# Design review of a nanobody against a phage tail protein

The target was a phage tail protein from Enterobacteriaceae, possibly a single domain of it.

Target sequence: MNYVYSAKNNVFFPVILLDSYKAAGWDTSDVVPVEESVQVEFTTYKKGKICTPGADGMPAWGDVPIVTPPHGDGDAVSPESLAL

Starting nanobody, numbered sequentially along the chain: QVKLEESGGGLVQAGGSLRLSCAASGSISSLFAMGWFRQAPGKEREFVADIRIDSDKIYYADSVKGRFTIYRDNYKNTVYLQMNSLKPEDTAVYYCNAILRSTRGMYWGQGTQVTVSS

Co-folded model of the target and the binder:
């Protein structure tokens, strides 16, 4: 499936759904085509990283914001701890 | 692996109401957005409604505004779609959709059939 990336939304839109998102009021004005390998990289889990818009309007890896987990620090994370 | 489980579909007469539910489970840490698409026979899948988890920003397709309400459980990865004043043209398979916060990976449920008879 072909994708476009929106840095404003920080979302990969499937091309076939793009018109439907636009009609619903999502801002799709900044979308750029991305290679499948780029979409796969930034939709695959990477420990301690979060997909974030890069300065060039392409996806980039940022650090997960630090939150206080209920049981201390470490690599273990619950959905509630990351629901910021 | 992220799993989305829809429920609440069925057969209803025009003017009736249904509530769909979608629960996300599996290897998730948090969600960026959850929502609903639908696909009627012979048509492309289309956006219905979505809620951005980080901002509670809500989007609706024009065709459902004022009739459908999306909302979420603040304590669960669960979203609901309250569908009122249903019309035969709302007949479709309704798919739950979720986007992860960390990877922006997009996930789909298997769908639940909604049939609105005249």
């Amino acid at each position: 499936m072909n994708y476009v990336y929106s840095a404003k939304n920080n979302v990969f839109f499937p091309v076939i759904l793009l018109d439907s998102y636009k009609a619903a009021g999502w801002d799709t004005s900044d979308v750029v085509p991305v290679e499948e390998s780029v979409q796969v990289e930034f939709t695959t889990y990477k420990k301690g990283k979060i997909c974030t818009p890069g300065a060039d309007g392409m996806p980039a890896w940022g650090d997960v914001p630090i939150v206080t987990p209920p049981h201390g620090d470490g690599d273990a994370v619950s959905p509630e701890s990351l629901a910021l | 692996q992220v799993k989305l489980e829809e429920s609440g579909g069925g057969l209803v007469q025009a003017g009736g109401s249904l509530r769909l539910s979608c629960a996300a489970s599996g290897s998730i840490s948090s969600l960026f957005a959850m929502g609903w698409f639908r696909q009627a026979p012979g048509k492309e899948r289309e956006f219905v409604a979505d809620i951005r988890i980080d901002s509670d920003k809500i989007y609706y397709a024009d065709s459902v505004k004022g009739r459908f309400t999306i909302y979420r459980d603040n304590y669960k990865n669960t979203v609901y779609l309250q569908m009122n004043s249903l019309k035969p043209e709302d007949t479709a398979v309704y798919y739950c959709n979720a986007i992860l916060r960390s990877t922006r990976g997009m996930y789909w449920g298997q769908g639940t059939q909604v049939t609105v008879s005249s």

Every structure and every judgment of binding here came from computational prediction, not from measurement.

## Step 1: D50M, R101T and M106W

In the starting binder, D50 in CDR2 lay against target W26, while R101 and M106 in CDR3 met target I50 and P14, respectively. With D50M, R101T and M106W, the design came out far behind the start in the prediction. It could not be placed reliably on the target. Removing two charges or crowding target P14 with tryptophan may have been responsible, but the substitutions were not separated.

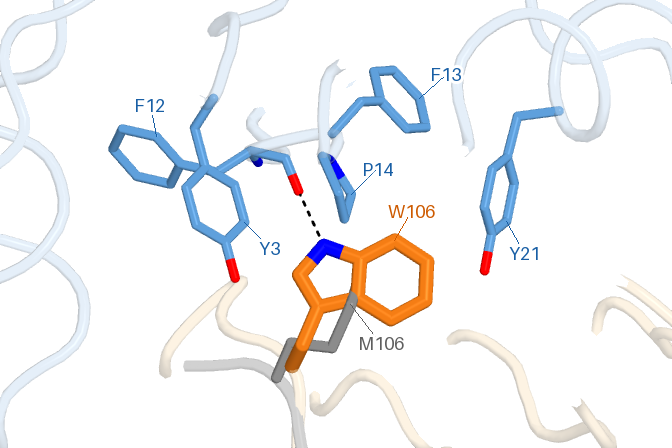
Binder M106W is shown with the old side chain in gray, the new one in orange, and target Y3, F12, F13, P14 and Y21 in blue. Here and below, any dashes link polar atoms that lie close in one sampled model; only those that persist from model to model count as bonds in the text.

## Step 2: I28L and D54V

I28L in CDR1 and D54V in CDR2 replaced binder residues that had no consistent contact with the target. The prediction put this variant about level with the running best, still the starting design, and it was not kept. Neither new side chain engaged the target. The binder shifted, bringing its S30 to target L84, its E44 to target I16 and its R52 into a hydrogen bond with target N9, without net benefit.

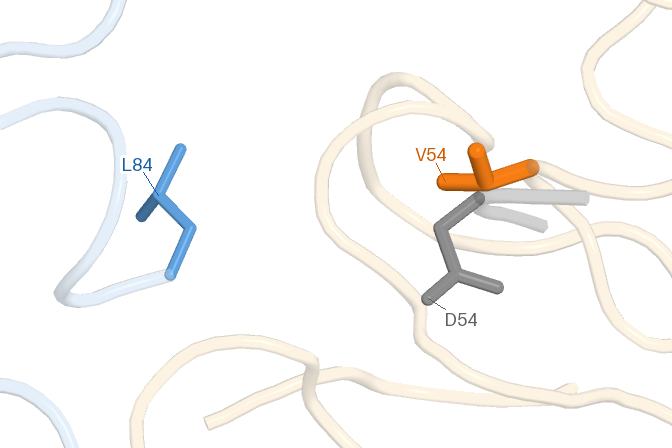
Binder D54V is shown with target L84.

## Step 3: S29D, R104L and Y107G

This step combined S29D in CDR1 with R104L and Y107G in CDR3. Binder S29 had touched target L82, and Y107 had no regular partner. Binder R104 had rested against target N10 and C51 and hydrogen-bonded to the N10 backbone. The variant fell far behind in the prediction, with no trustworthy bound arrangement. Leucine's side chain cannot donate arginine's hydrogen bond, a plausible cost, although the other substitutions could also have mattered.

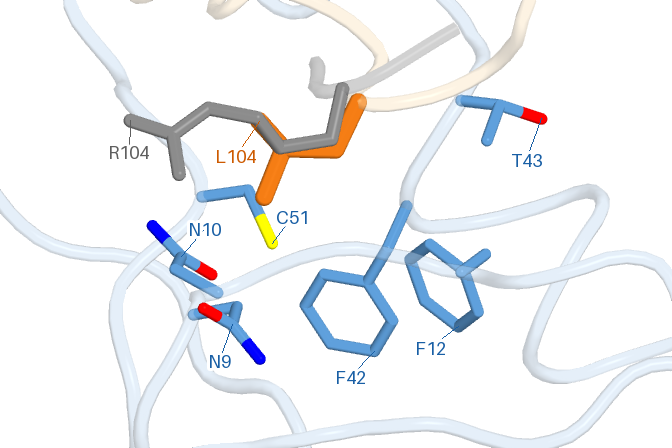
Binder R104L, laid onto the earlier design's pose, is shown with target N9, N10, F12, F42, T43 and C51.

## Step 4: N97M and R104N

N97M changed a binder CDR3 residue that only grazed target Y21, and R104N replaced the arginine lying along target N10 and C51. In the prediction, the pair finished far behind the running best. Its contacts were too uncertain to describe. Asparagine can donate hydrogen bonds but is much shorter than arginine, so lost reach was a possible cause, as was the larger methionine at 97.

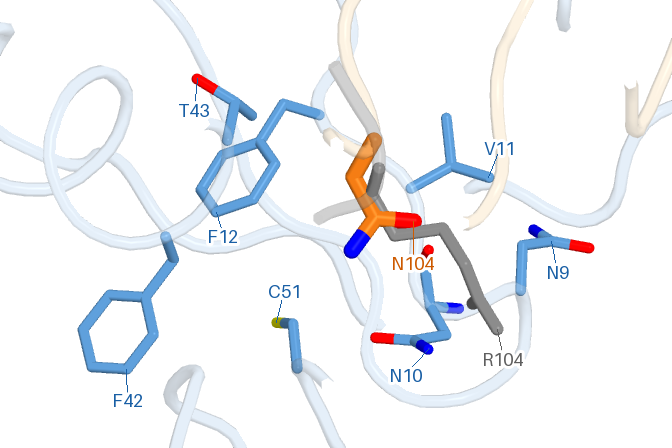
Target N9, N10, V11, F12, F42, T43 and C51 are drawn around binder R104N.

## Step 5: S30D, R104Y and Y107W

S30D altered a binder CDR1 serine that hydrogen-bonded to the backbone of target L82. Alongside it, R104Y replaced the arginine at target N10 and C51, and Y107W enlarged a residue without lasting contacts. The result was far behind in the prediction, and no dependable placement emerged. A rigid ring may have been a poor substitute for flexible arginine, and aspartate lacks serine's hydroxyl donor, but neither explanation was tested alone.

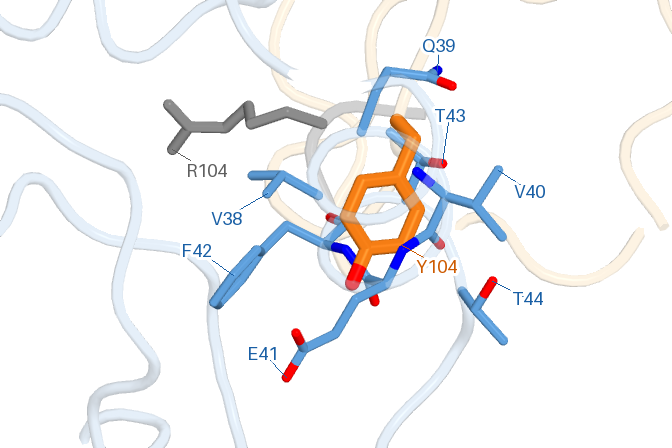
Binder R104Y, laid onto the earlier design's pose, is shown with target V38 through T44.

## Step 6: R52F

Binder R52 in CDR2 leaned on target W26, and R52F exchanged it for an uncharged aromatic ring. This single substitution left the design far behind in the prediction. The binder's position became uncertain, and the contacts did not explain why, since phenylalanine is ordinarily a reasonable partner for tryptophan. The starting arrangement may have depended on arginine in some less direct way.

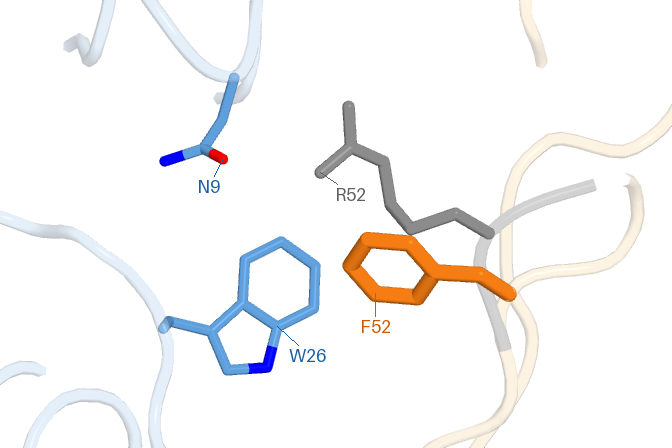
Binder R52F is shown with target N9 and W26.

## Step 7: F32Q

F32Q put a polar amide in place of the binder's CDR1 ring that covered target V11. The variant came out behind in the prediction, so the starting design remained the running best. No reliable complex was obtained. Valine's side chain offers nothing for an amide to hydrogen-bond with, so glutamine probably gave up a hydrophobic contact without compensation.

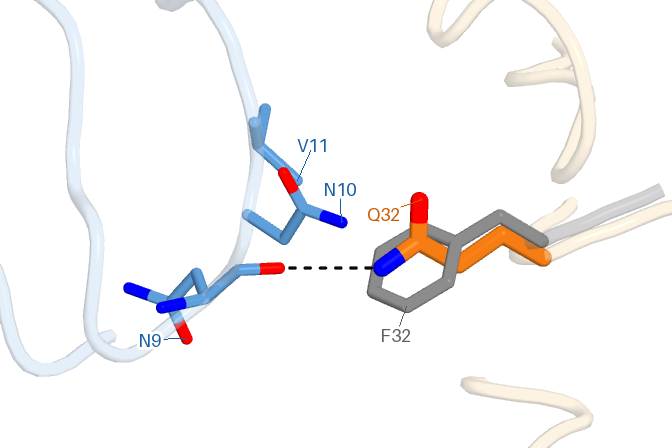
Binder F32Q appears beside target N9, N10 and V11.

## Step 8: G105A

Binder G105 in CDR3 only brushed target T43, and G105A added a methyl group there. The design came out ahead in the prediction and became the running best. The alanine sat against target T43, and the binder's placement shifted. The methyl probably filled a small gap beside the threonine, and it may also have steadied the loop, because alanine allows fewer backbone conformations than glycine.

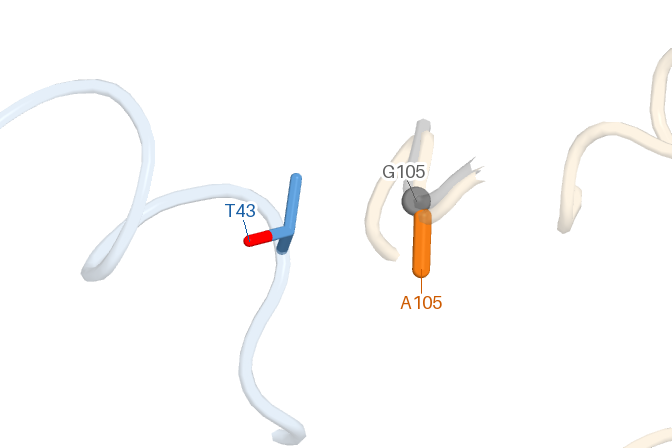
Binder G105A is shown with target T43.

## Step 9: S102L

S102L changed a binder CDR3 residue whose backbone was hydrogen-bonded to that of target C51, in a strand. The prediction placed it ahead of the running best, and it was carried forward with G105A. Leucine preserved the backbone bond and added contacts with target I50 and V64. As the binder shifted, its R104 gained contact with target V11 and a backbone-to-backbone hydrogen bond with target F42. The likely advantage was that leucine covered a hydrophobic patch that a small, polar serine could not.

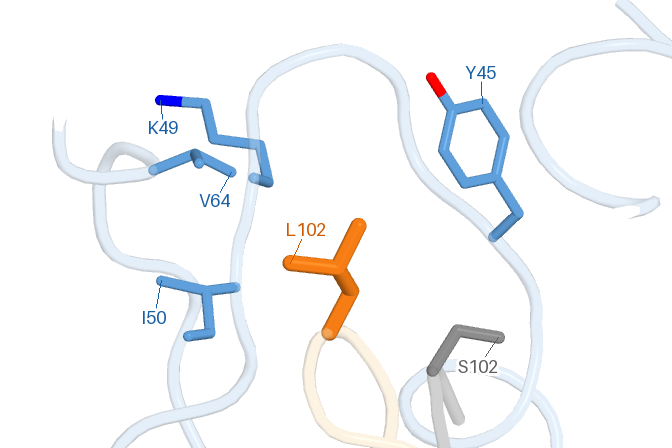
Binder S102L is shown among target Y45, K49, I50 and V64.

## Step 10: S29Y

In the running best, binder S29 in CDR1 no longer held its contact with the target. S29Y, which introduced a large aromatic side chain, came out roughly even in the prediction and was not retained. The tyrosine reached target L82 and A83, and the binder moved. These residues lie at the end of the target sequence, where flexibility may have limited the value of extra contact.

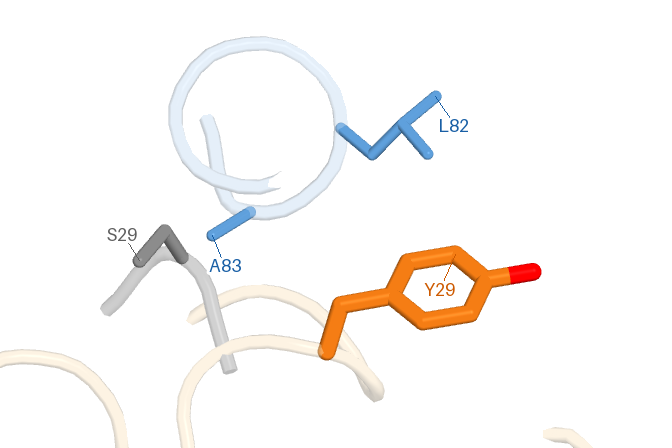
Binder S29Y is shown with target L82 and A83, with the old binder laid onto the new pose.

## Step 11: I28G and R52F

I28G removed a binder CDR1 side chain with no persistent contact, while R52F replaced the CDR2 arginine, which by then hydrogen-bonded to the backbone of target N9. Together they moved ahead in the prediction, and both entered the running best.

Binder F52 lay against target W26 in a shifted complex, and target V11 gained contact with binder I99 while losing it with binder R104. Pairing aromatic rings plausibly helped. Since R52F alone had fallen far behind in step 6, its effect appeared to depend on context: the revised CDR3, the accompanying I28G, or both.

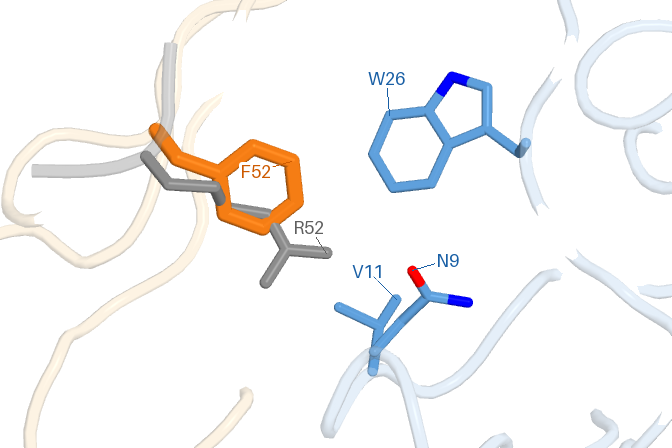
Binder R52F is shown with target N9, V11 and W26.

## Step 12: G28L and D56G

Neither binder G28 in CDR1 nor D56 in CDR2 had a stable partner on the target. G28L with D56G ended about level in the prediction, leaving the running best unchanged. The new residues also stayed out of the interface, which suggested that glycine at 28 was not essential.

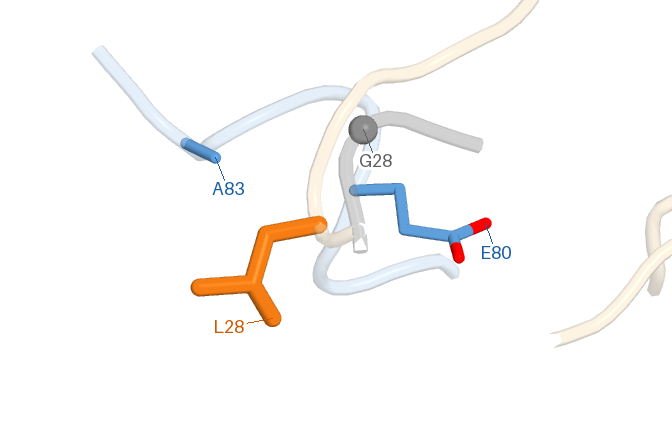
Binder G28L is drawn with target E80 and A83.

## Step 13: Y59L, R101N and T103L

Y59L replaced a binder CDR2 ring that lay over target G25 and W26. In CDR3, R101N changed a residue that skimmed target I50 and P79, and T103L changed one seated against target T43 and T44. The prediction put the combination far behind the running best, with no credible docking. Losing the ring beside target W26, or pushing leucine against the polar threonines, could have been costly, though no single substitution could be blamed.

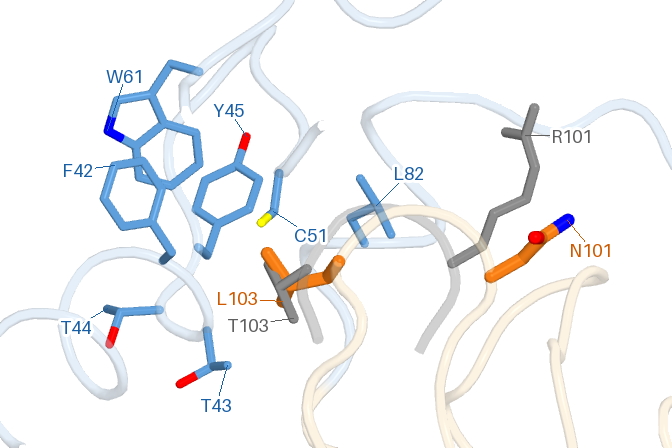
Binder T103L and R101N are shown with target F42, T43, T44, Y45, C51, W61 and L82.

## Step 14: M34V and S55D

M34V in CDR1 and S55D in CDR2 altered binder positions without sustained target contact. The variant roughly tied with the running best in the prediction and was set aside. Neither new residue joined the interface. Elsewhere, binder N77 met target L84 and binder R45 parted from target L17, changes that were apparently minor or offsetting.

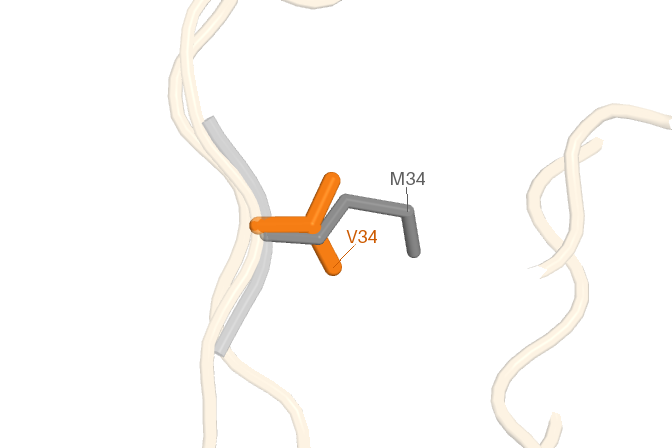
Binder M34V is shown with no target residue near enough to draw.

## Step 15: I99F and L102H

I99F enlarged the binder CDR3 residue touching target V11. L102H replaced the leucine that now contacted target I50 and E80 and shared a backbone hydrogen bond with target C51. This design landed far behind in the prediction, and its binding geometry was unresolved. Histidine may have been too polar for the surface at target I50, or phenylalanine too bulky beside target V11.

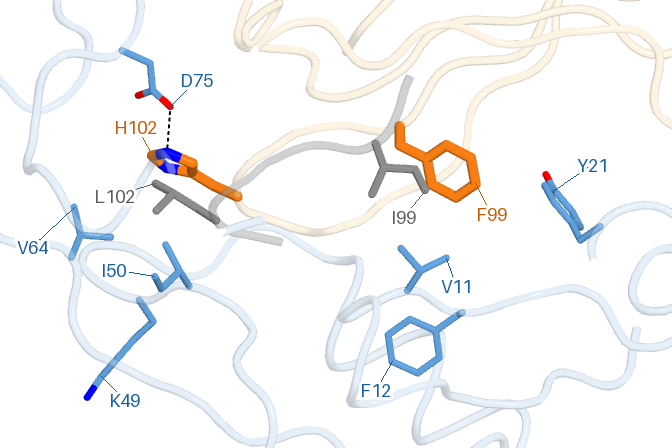
Binder L102H and I99F appear with target V11, F12, Y21, K49, I50, V64 and D75.

## Step 16: S55D

S55D alone added a negative charge at a binder CDR2 position outside the interface. It came out neither clearly ahead nor behind in the prediction and was not kept. The aspartate found no target partner, which probably explained the tolerance and implied that M34V had also been close to neutral in step 14.

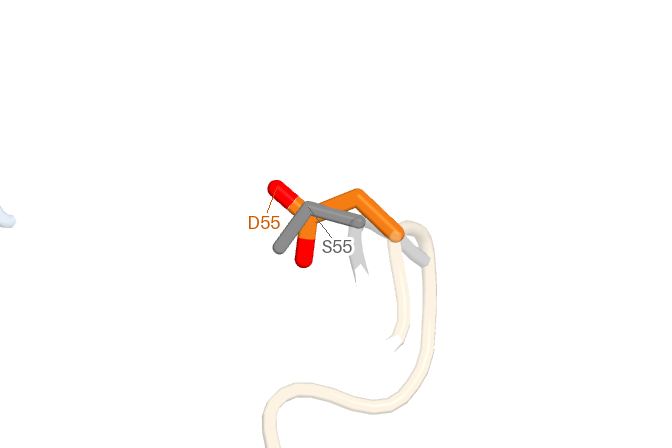
Binder S55D is shown without target residues, as none lay close enough.

## Step 17: G28L, A33S and F52W

G28L and A33S changed binder CDR1 residues that lacked regular contacts, and F52W enlarged the CDR2 ring resting on target W26. The three came out ahead in the prediction and were all kept.

Binder W52 reached target N9 as well as W26, while L28 and S33 stayed off the target. Binder L102 regained target V64, binder R104 replaced I99 at target V11, and binder R45 lost target L17. Tryptophan's broader ring was a plausible contributor, but indirect effects of the CDR1 substitutions could not be excluded.

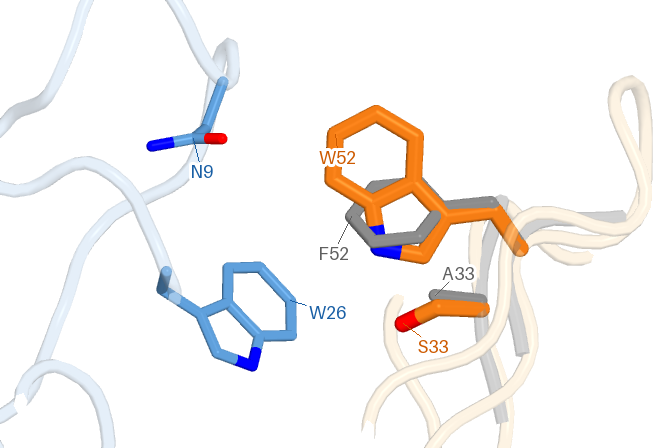
Binder F52W and A33S are shown with target N9 and W26.

## The final design

The design from step 17 was the best overall and came out far ahead of the start in the prediction, with a confidently modelled interface. It carried I28L, A33S, R52W, S102L and G105A.

Final sequence: QVKLEESGGGLVQAGGSLRLSCAASGSLSSLFSMGWFRQAPGKEREFVADIWIDSDKIYYADSVKGRFTIYRDNYKNTVYLQMNSLKPEDTAVYYCNAILRLTRAMYWGQGTQVTVSS

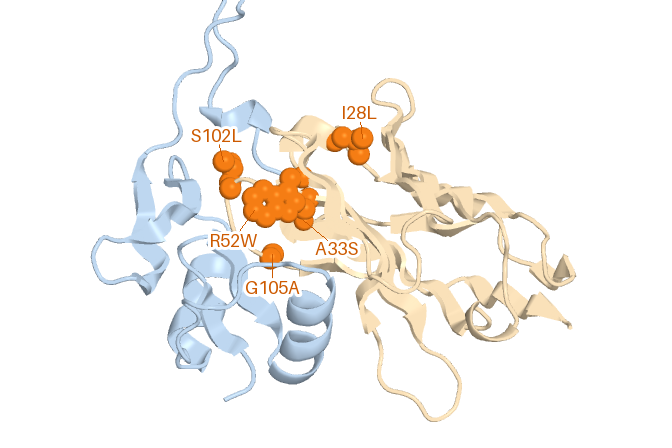
The whole final complex is shown with the target in pale blue, the binder in pale orange, and side chains that differ from the start as orange spheres.

## What the predictions favored against this target

The clearest gains in predicted binding came from the binder's CDR3. Position 102 favored leucine over serine, finally covering target I50, V64, L82 and A83 while keeping the backbone bond to C51. Position 105 favored alanine over glycine against target T43. Between them, binder T103 met target T43 and T44, and the long side chain of R104 lay along target N10, V11, F12 and C51. That residue also hydrogen-bonded to the backbones of target N10 and F42.

Around target W26, the favored design placed binder W52, Y59 and D50, although an aromatic residue at 52 came out ahead only alongside other substitutions. Against target V11, the predictions preferred a hydrophobic ring at binder 32 to glutamine. Binder M106 covered target P14, and the framework aromatics F37, F47 and W108 lined the helical surface at target L17, S20, Y21 and A24. Those framework residues were never varied, so their importance was inferred from contacts alone.

The predictions argued against replacing binder R104: leucine, asparagine and tyrosine variants all fell far behind, though always with other substitutions present. Combinations disturbing binder 50, 59, 99, 101, 103 or 106, including the one with histidine at 102, warranted similar caution. Substitutions at noncontacting binder positions 34, 54, 55 and 56 offered no evident gain, nor did tyrosine at 29 reaching the end of the target chain.